# Minibinder substitutions against a DUF4625 domain-containing protein

The target was a DUF4625 domain-containing protein from Cytophagales.

Target sequence: MLLVLPLVYACNNKKEEFDEKLAGIQFVRIPFSEIRNGETMSIKAVMAASNECGEFNRFEEKWVDENTLEIKAYIRYPKEGVCAQVIKTVEKIYDFTPKKAGTYILKFYAGGPYISKRITVR

Starting binder sequence: DDEIFSEVVKFIGSQKSLEDWAIIMRAMQEVDDASGGKASISQLLRGAIDTIRNNPNLSDDQKRRAISVLREAMRYYAFLARQFGLSLDDVRQ

In silico complex, binder last:
């Protein structure tokens, strides 16, 4: 049985593939509004996957000027399979480590609007 | 703590209504902003109820549904807090 299983598995084996979708970050918690240059602030981000198979994939960062950073989150979904069509809460830490002193605005994409957080870096 | 927060937020997300979920998350965000990021989970839940009640842009039905979920979330939080031996100053009725 086990010797036959590899042959059947190889004939029907499909590489698991994912679709990546932009998610809205609906809750953001910063622990404080000030850090020192070179320190990392761990920011909690809460978003929703559209089904039970959704998993956090990555953050995307885009500096729109020297002191304004846009952050988006992407959730990946299997291209194949049956997934329960219910909302799944996804919670992820976004680590912010600035390279220069200054006052920063971090804009988290929230599905249309942005959640903005002001952080002072000394 | 973080484990209880995560479980409570998962409970809120078990709702099939994205609208109710979004209303709740936004209310919690307003409470947390006002606290400077220092609100306990119990303060976030209780404050979100007050925020929703006072929101003129929500219909009575929107308020009722969202607050019902938050009250269940508070009961779940109280259950979890007792199981983990945490102080429940904010859960006294």
């Amino acid at each position: 049985m086990l010797l036959v299983l590899p042959l059947v598995y190889a004939c029907n084996n499909k590489k698991e593939e994912f679709d990546e979708k932009l998610a809205g970050i609906q809750f953001v918690r910063i622990p404080f509004s000030e850090i020192r240059n070179g320190e990392t602030m761990s920011i909690k981000a809460v978003m929703a996957a559209s089904n039970e198979c959704g998993e956090f994939n990555r953050f995307e960062e885009k500096w729109v000027d020297e002191n304004t950073l846009e952050i988006k989150a992407y959730i990946r979904y299997p291209k194949e399979g049956v997934c329960a069509q219910v909302i799944k809460t996804v919670e992820k830490i976004y680590d912010f480590t600035p390279k220069k002193a200054g006052t920063y605005i971090l804009k988290f994409y929230a599905g249309g609007p942005y959640i903005s957080k002001r952080i002072t870096v000394r | 703590d973080d484990e209880i927060f995560s479980e409570v937020v998962k409970f809120i997300g078990s709702q099939k209504s994205l609208e109710d979920w979004a209303i709740i998350m936004r209310a919690m965000q307003e409470v947390d902003d006002a606290s400077g990021g220092k609100a306990s989970i119990s303060q976030l839940l209780r404050g979100a109820i007050d925020t929703i009640r006072n929101n003129p842009n929500l219909s009575d039905d929107q308020k009722r549904r969202a607050i019902s979920v938050l009250r269940e979330a508070m009961r779940y939080y109280a259950f979890l807090a007792r199981q983990f031996g945490l102080s429940l100053d904010d859960v006294r009725q």

All structures and outcomes were computed, not measured by experiment.

## 1. Gln29Asn

Gln29Asn in the binder improved predicted binding. Like glutamine, the shorter amide on helix 2 packed against target Phe27 and hydrogen-bonded to the backbone of target Val28, but it also touched Ile115. Binder Ala22 newly met target Gln26, and binder Met25 reached target Phe27 and Val46, suggesting a closer-seated helix. This mutant became the parent sequence.

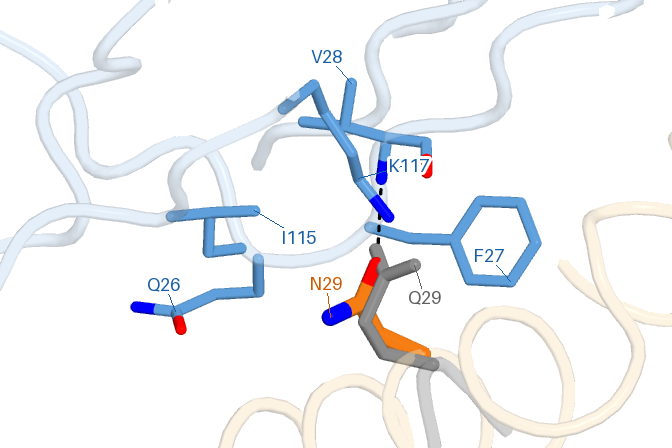
Gln29Asn near target Phe27, Val28 and Ile115, with the old side chain gray, the new one orange and target residues blue. Throughout, dashed lines are the polar contacts of just the one model drawn; only those that persist from model to model count as bonds in the text.

## 2. Leu18Met and Met25Tyr

Swapping in Leu18Met and Met25Tyr was predicted to leave a far weaker binder. On helix 2, Leu18 had rested on target Ile87, and Met25 on target Gln26, Phe27 and Val46. The mutant could not be placed reliably. Tyrosine may have crowded the interface, but neither substitution was tested alone.

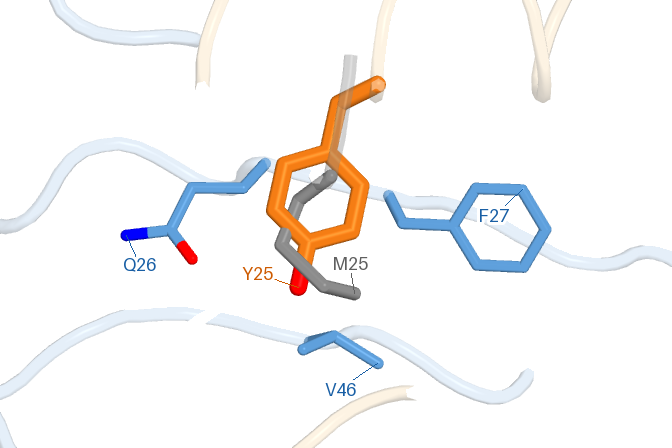
Met25Tyr beside target Gln26, Phe27 and Val46.

## 3. Trp21Phe

Trp21Phe in the binder strengthened predicted binding. The smaller ring on helix 2 kept tryptophan's contacts with target Gln26, Met47 and Ala48 and added Ile87 and Thr89, apparently fitting this largely nonpolar patch better. Binder Arg26 gained packing on target Pro113 and binder Asn29 a hydrogen bond to target Lys117, although binder Val9 lost a backbone hydrogen bond to target Thr89. The substitution was carried forward.

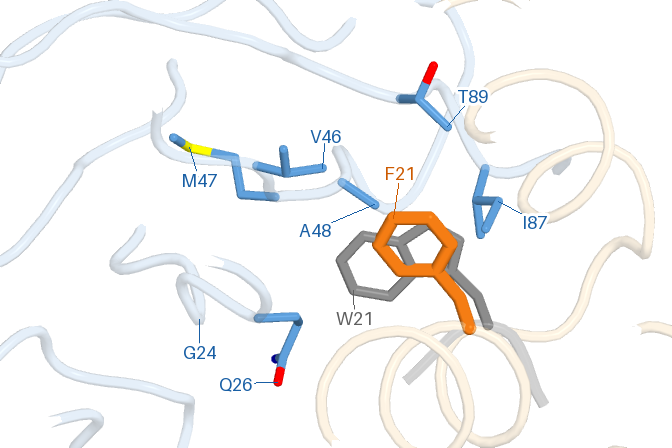
Trp21Phe among target Gln26, Met47, Ala48, Ile87 and Thr89.

## 4. Ile41Val

With Ile41Val in place, the target was predicted to be engaged about as well as by the parent sequence. Neither side chain at this helix 3 position made steady contact with the target, so losing a methyl group probably mattered little. Ile41 stayed.

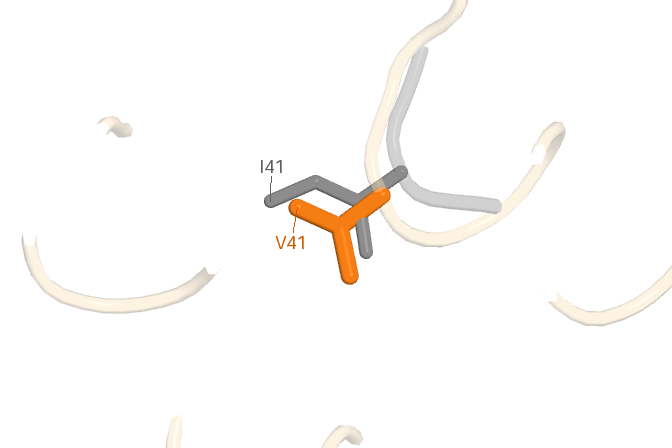
Ile41Val, with no target residue near enough to draw.

## 5. Arg26Tyr

The predicted verdict on Arg26Tyr was much worse binding. From helix 2, arginine had packed on target Gln26 and Pro113 and hydrogen-bonded to Gln26 and the Ala110 backbone. Tyrosine met only target Ile115, and a rigid ring probably could not replace arginine's flexible reach and hydrogen-bond donors. Binder Phe21 also lost target Met47, and binder Leu44 lost target Phe27. Arg26 was retained.

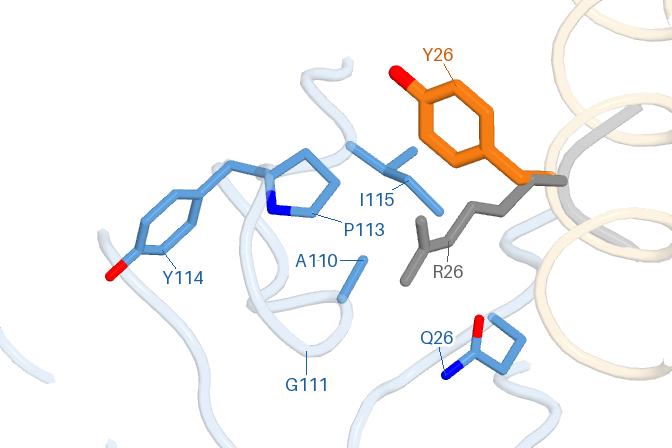
Arg26Tyr near target Gln26, Ala110, Pro113 and Ile115.

## 6. Phe21Lys

Swapping in Phe21Lys was expected to leave a much weaker binder. No dependable complex emerged. The ring had covered target Gln26, Met47, Ala48, Ile87 and Thr89, and lysine presumably sacrificed that packing while bringing a charge to a mostly nonpolar surface. The substitution was dropped.

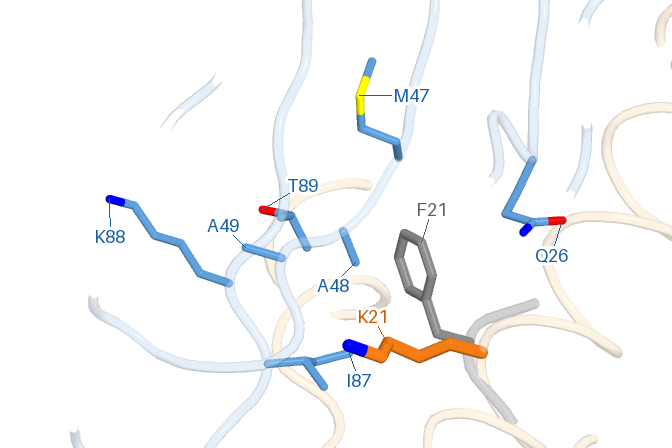
Phe21Lys, laid onto the earlier design's pose, near target Met47, Ala48, Ile87 and Thr89.

## 7. Asp2Gln and Met25Gln

Asp2Gln and Met25Gln together sharply weakened predicted binding. The mutant's position on the target was uncertain. One substitution removed the helix 1 charge that paired with target Lys44, and the other made the side chain facing target Phe27 and Val46 polar. Either could have been responsible, and neither was kept.

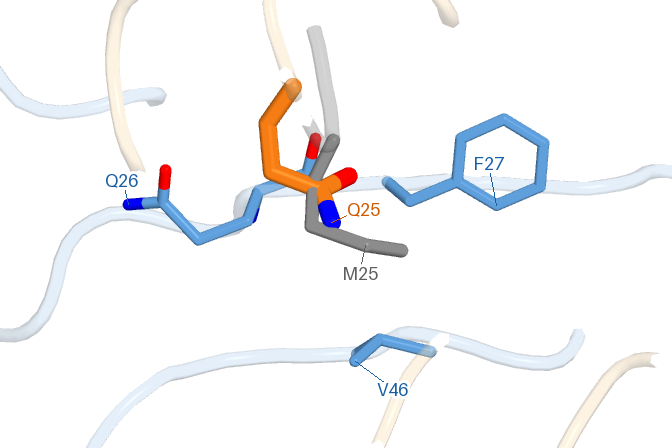
Met25Gln beside target Gln26, Phe27 and Val46.

## 8. Lys16Val and Ile52Val

With Lys16Val and Ile52Val in place, predicted engagement was better than with the parent sequence. Lys16, in the loop before helix 2, had packed on target Val86, whereas valine only grazed target Ile87. Position 52 on helix 3 had no lasting target contact in either form. The contacts did not explain the gain, and both substitutions were carried forward without either being isolated.

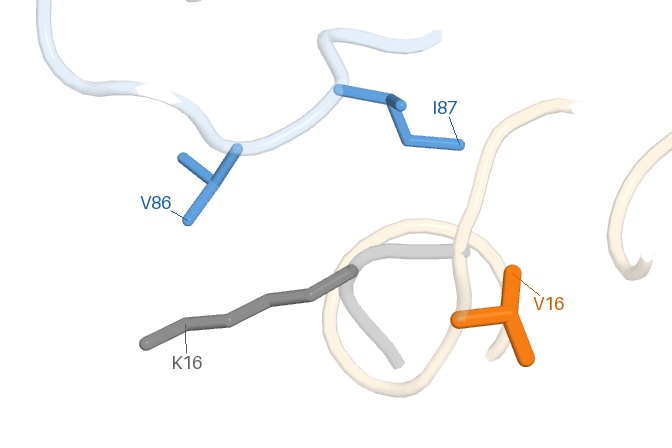
Lys16Val near target Val86 and Ile87.

## 9. Gly37Met

Predicted binding held steady with Gly37Met. This binder loop position lost its backbone hydrogen bond to target Arg29. Binder Lys38 came to pack on that arginine, possibly compensating, though it brought like charges close together. Gly37 stayed.

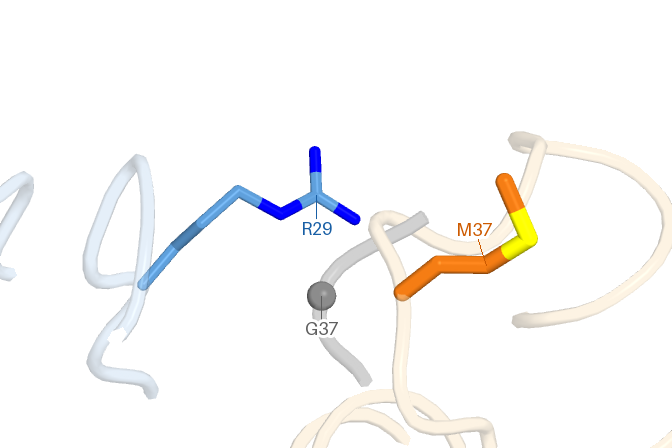
Gly37Met near target Arg29.

## 10. Ala39Val

Swapping in Ala39Val was predicted to leave an about equally good binder. Alanine, in the same loop, had also made a backbone hydrogen bond to target Arg29, while valine had no consistent contact. That bond appeared dispensable by itself. The parent sequence was kept.

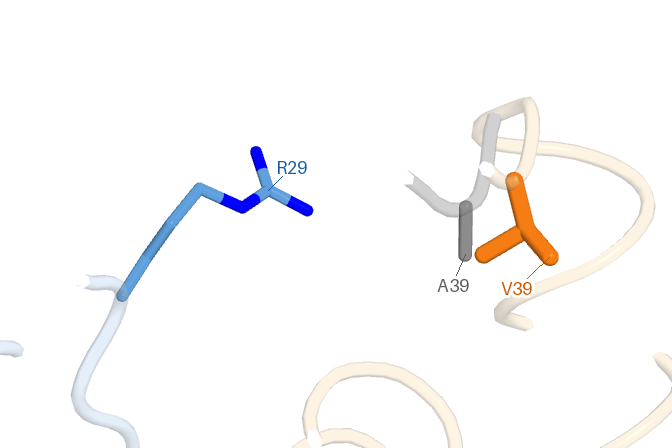
Ala39Val near target Arg29.

## 11. Leu18Lys

Leu18Lys left predicted binding essentially as it was. Leucine had packed on target Ala48 and Ile87. Lysine kept Ile87 and hydrogen-bonded to target Ser50, perhaps trading nonpolar packing evenly for a polar contact. It was not adopted.

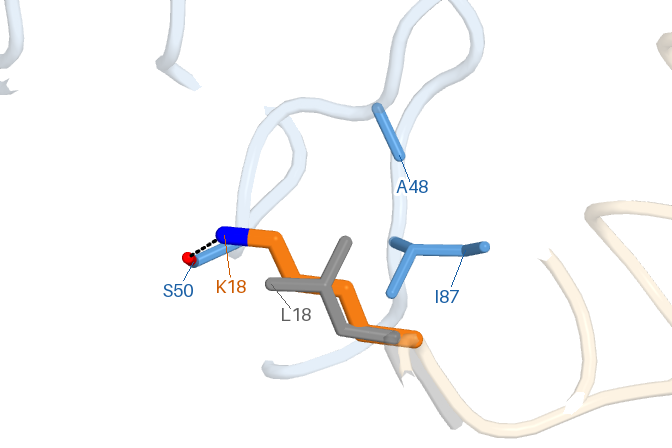
Leu18Lys beside target Ala48, Ser50 and Ile87.

## 12. Ser17Asn

With Ser17Asn in place, modelled engagement roughly matched that of the parent sequence. Both small polar residues merely brushed target Ile87 from the binder's loop. Neighboring Leu18 gained packing on target Ser50 without evident benefit, and Ser17 stayed.

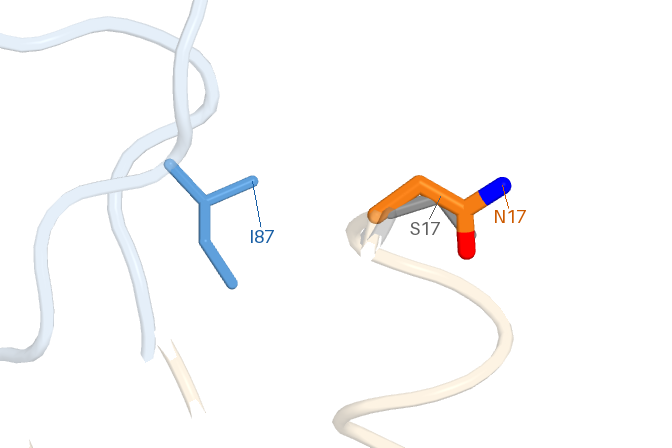
Ser17Asn near target Ile87.

## 13. Phe5Asp and Arg26Trp

The predicted verdict on Phe5Asp with Arg26Trp was far worse binding. Phe5 on helix 1 had packed against target Phe27, Lys44 and Val46, but aspartate held none of them. Tryptophan only skimmed target Gln26, losing arginine's hydrogen bonds and its packing on Pro113.

Binder Asp2, Val9 and Leu18 also lost contact with target Lys44, Thr89 and Ala48, respectively. The result echoed Arg26Tyr, though the blame could not be apportioned. Both substitutions were discarded.

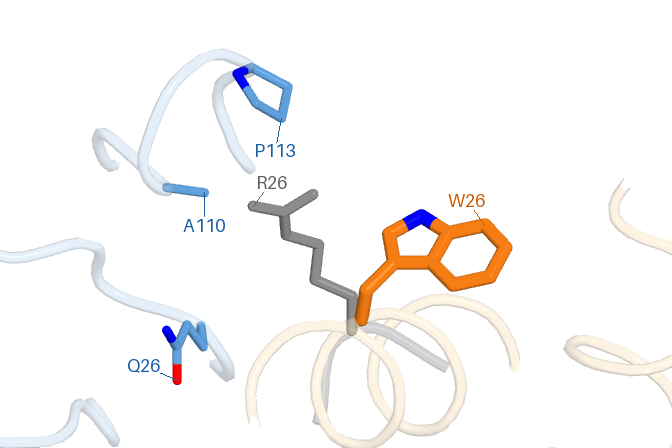
Arg26Trp near target Gln26, Ala110 and Pro113.

## 14. Lys10Thr and Ser17Phe

Swapping in Lys10Thr and Ser17Phe was expected to leave a comparable binder. On helix 1, threonine touched target Thr89 as faintly as lysine had. Phenylalanine added a glancing contact with target Gln85 to that with Ile87, and binder Leu18 again reached target Ser50. Both positions seemed peripheral, and neither substitution was kept.

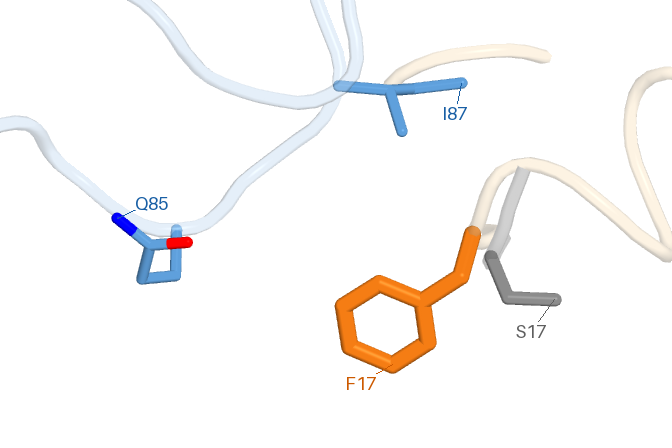
Ser17Phe near target Gln85 and Ile87.

## 15. Leu18Phe and Leu44Asn

Leu18Phe and Leu44Asn together weakened predicted binding. Phe18 kept target Ala48 and Ile87 and added Ser50. On helix 3, Asn44 gave up leucine's packing on target Phe27 and barely reached Arg29. Hydrogen bonds from the binder's Arg26 backbone, Asn29 and Ala39 backbone to target Gln26, Lys117 and Arg29, respectively, also disappeared. Reduced nonpolar cover on Phe27 was a plausible but unisolated cause. The pair was dropped.

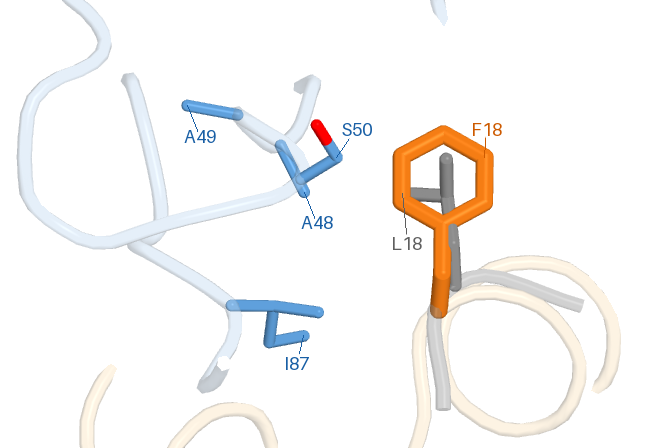
Leu18Phe beside target Ala48, Ser50 and Ile87.

## 16. Phe21Leu

With Phe21Leu in place, the target was predicted to be engaged less well than by the parent sequence. Leucine lost target Met47 and only lightly touched Ala48, Ile87 and Thr89, while binder Arg26 lost its backbone hydrogen bond with target Gln26. Hydrophobicity alone seemed insufficient here, with leucine filling too little and tryptophan having fitted less well. Phe21 stayed.

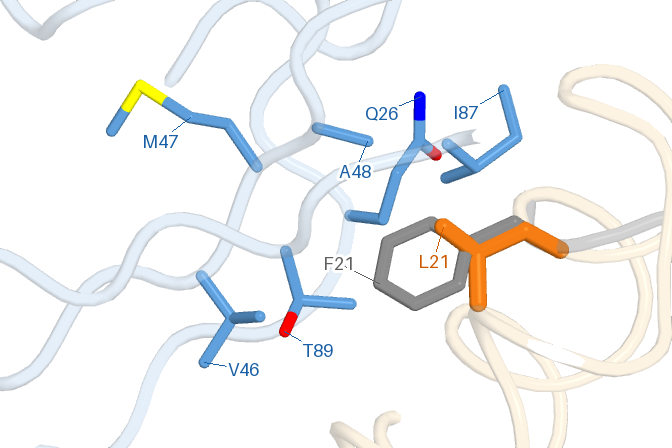
Phe21Leu among target Met47, Ala48, Ile87 and Thr89.

## 17. Met25Leu

Predicted binding was about unchanged by Met25Leu. Leucine preserved methionine's packing on target Gln26 and Phe27 but missed Val46, suggesting that this last contact was optional. Met25 was retained.

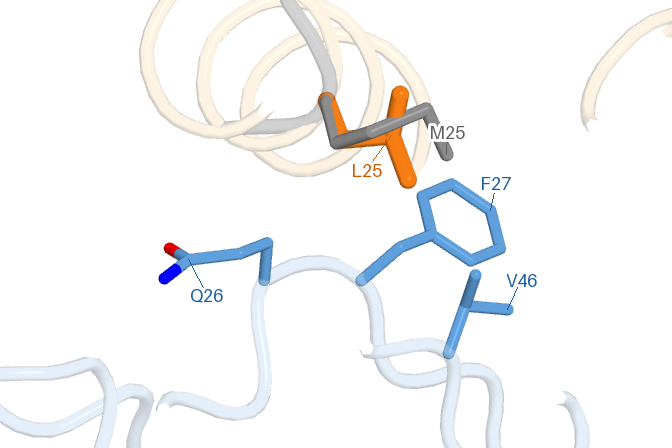
Met25Leu beside target Gln26, Phe27 and Val46.

## 18. Met25Val

Swapping in Met25Val was predicted to leave a similarly good binder. Valine likewise kept target Gln26 and Phe27 and missed Val46. Binder Val9 regained its backbone hydrogen bond to target Thr89, perhaps offsetting losses elsewhere: binder Arg26 gave up its packing and backbone bond with target Gln26, and binder Asn29 its bond to target Lys117. The substitution was not adopted.

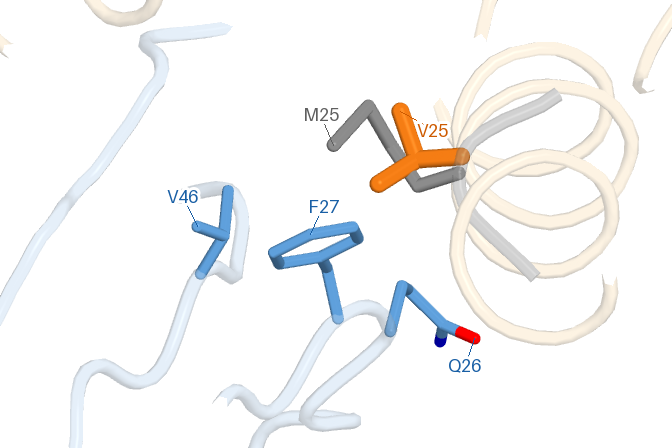
Met25Val beside target Gln26, Phe27 and Val46.

## The final design and what the target favors

The best design was mutant 8, carrying Lys16Val, Trp21Phe, Gln29Asn and Ile52Val. It had a confidently modelled interface and far better predicted binding than the starting binder.

Final binder sequence: DDEIFSEVVKFIGSQVSLEDFAIIMRAMNEVDDASGGKASISQLLRGAIDTVRNNPNLSDDQKRRAISVLREAMRYYAFLARQFGLSLDDVRQ

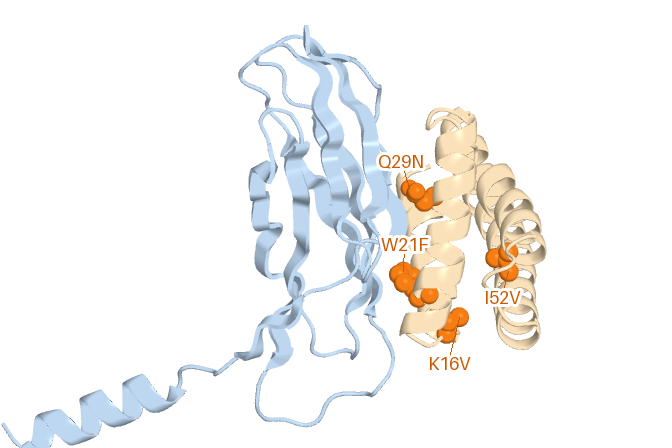
The final complex, with the target pale blue, the binder pale orange and side chains that differ from the start as orange spheres.

The predictions favored a binder that laid helix 2 against the target's strands, with the clearest preferences at three binder positions. Phenylalanine was best at 21, over target Met47, Ala48, Ile87 and Thr89. Arginine suited 26, reaching target Gln26, Pro113 and the Ala110 backbone. Asparagine surpassed glutamine at 29, beside target Phe27, Val28 and Ile115.

Binder Phe5, Met25, Met28 and Leu44 gave target Phe27 nonpolar cover, with leucine or valine also serving at 25. Binder Asp2, Asp32 and Asp33 paired with target Lys44, Arg29 and Lys117, respectively, although none was tested alone. Substitutions at binder positions 10, 17, 37, 39 and 41, and lysine at 18, made little difference.

The predictions argued against lysine, leucine or tryptophan at binder position 21 and aromatic rings at 26. More tentatively, since the evidence came only from double mutants, they disfavored tyrosine at 25 and polar replacements at 5, 25 and 44, around target Phe27.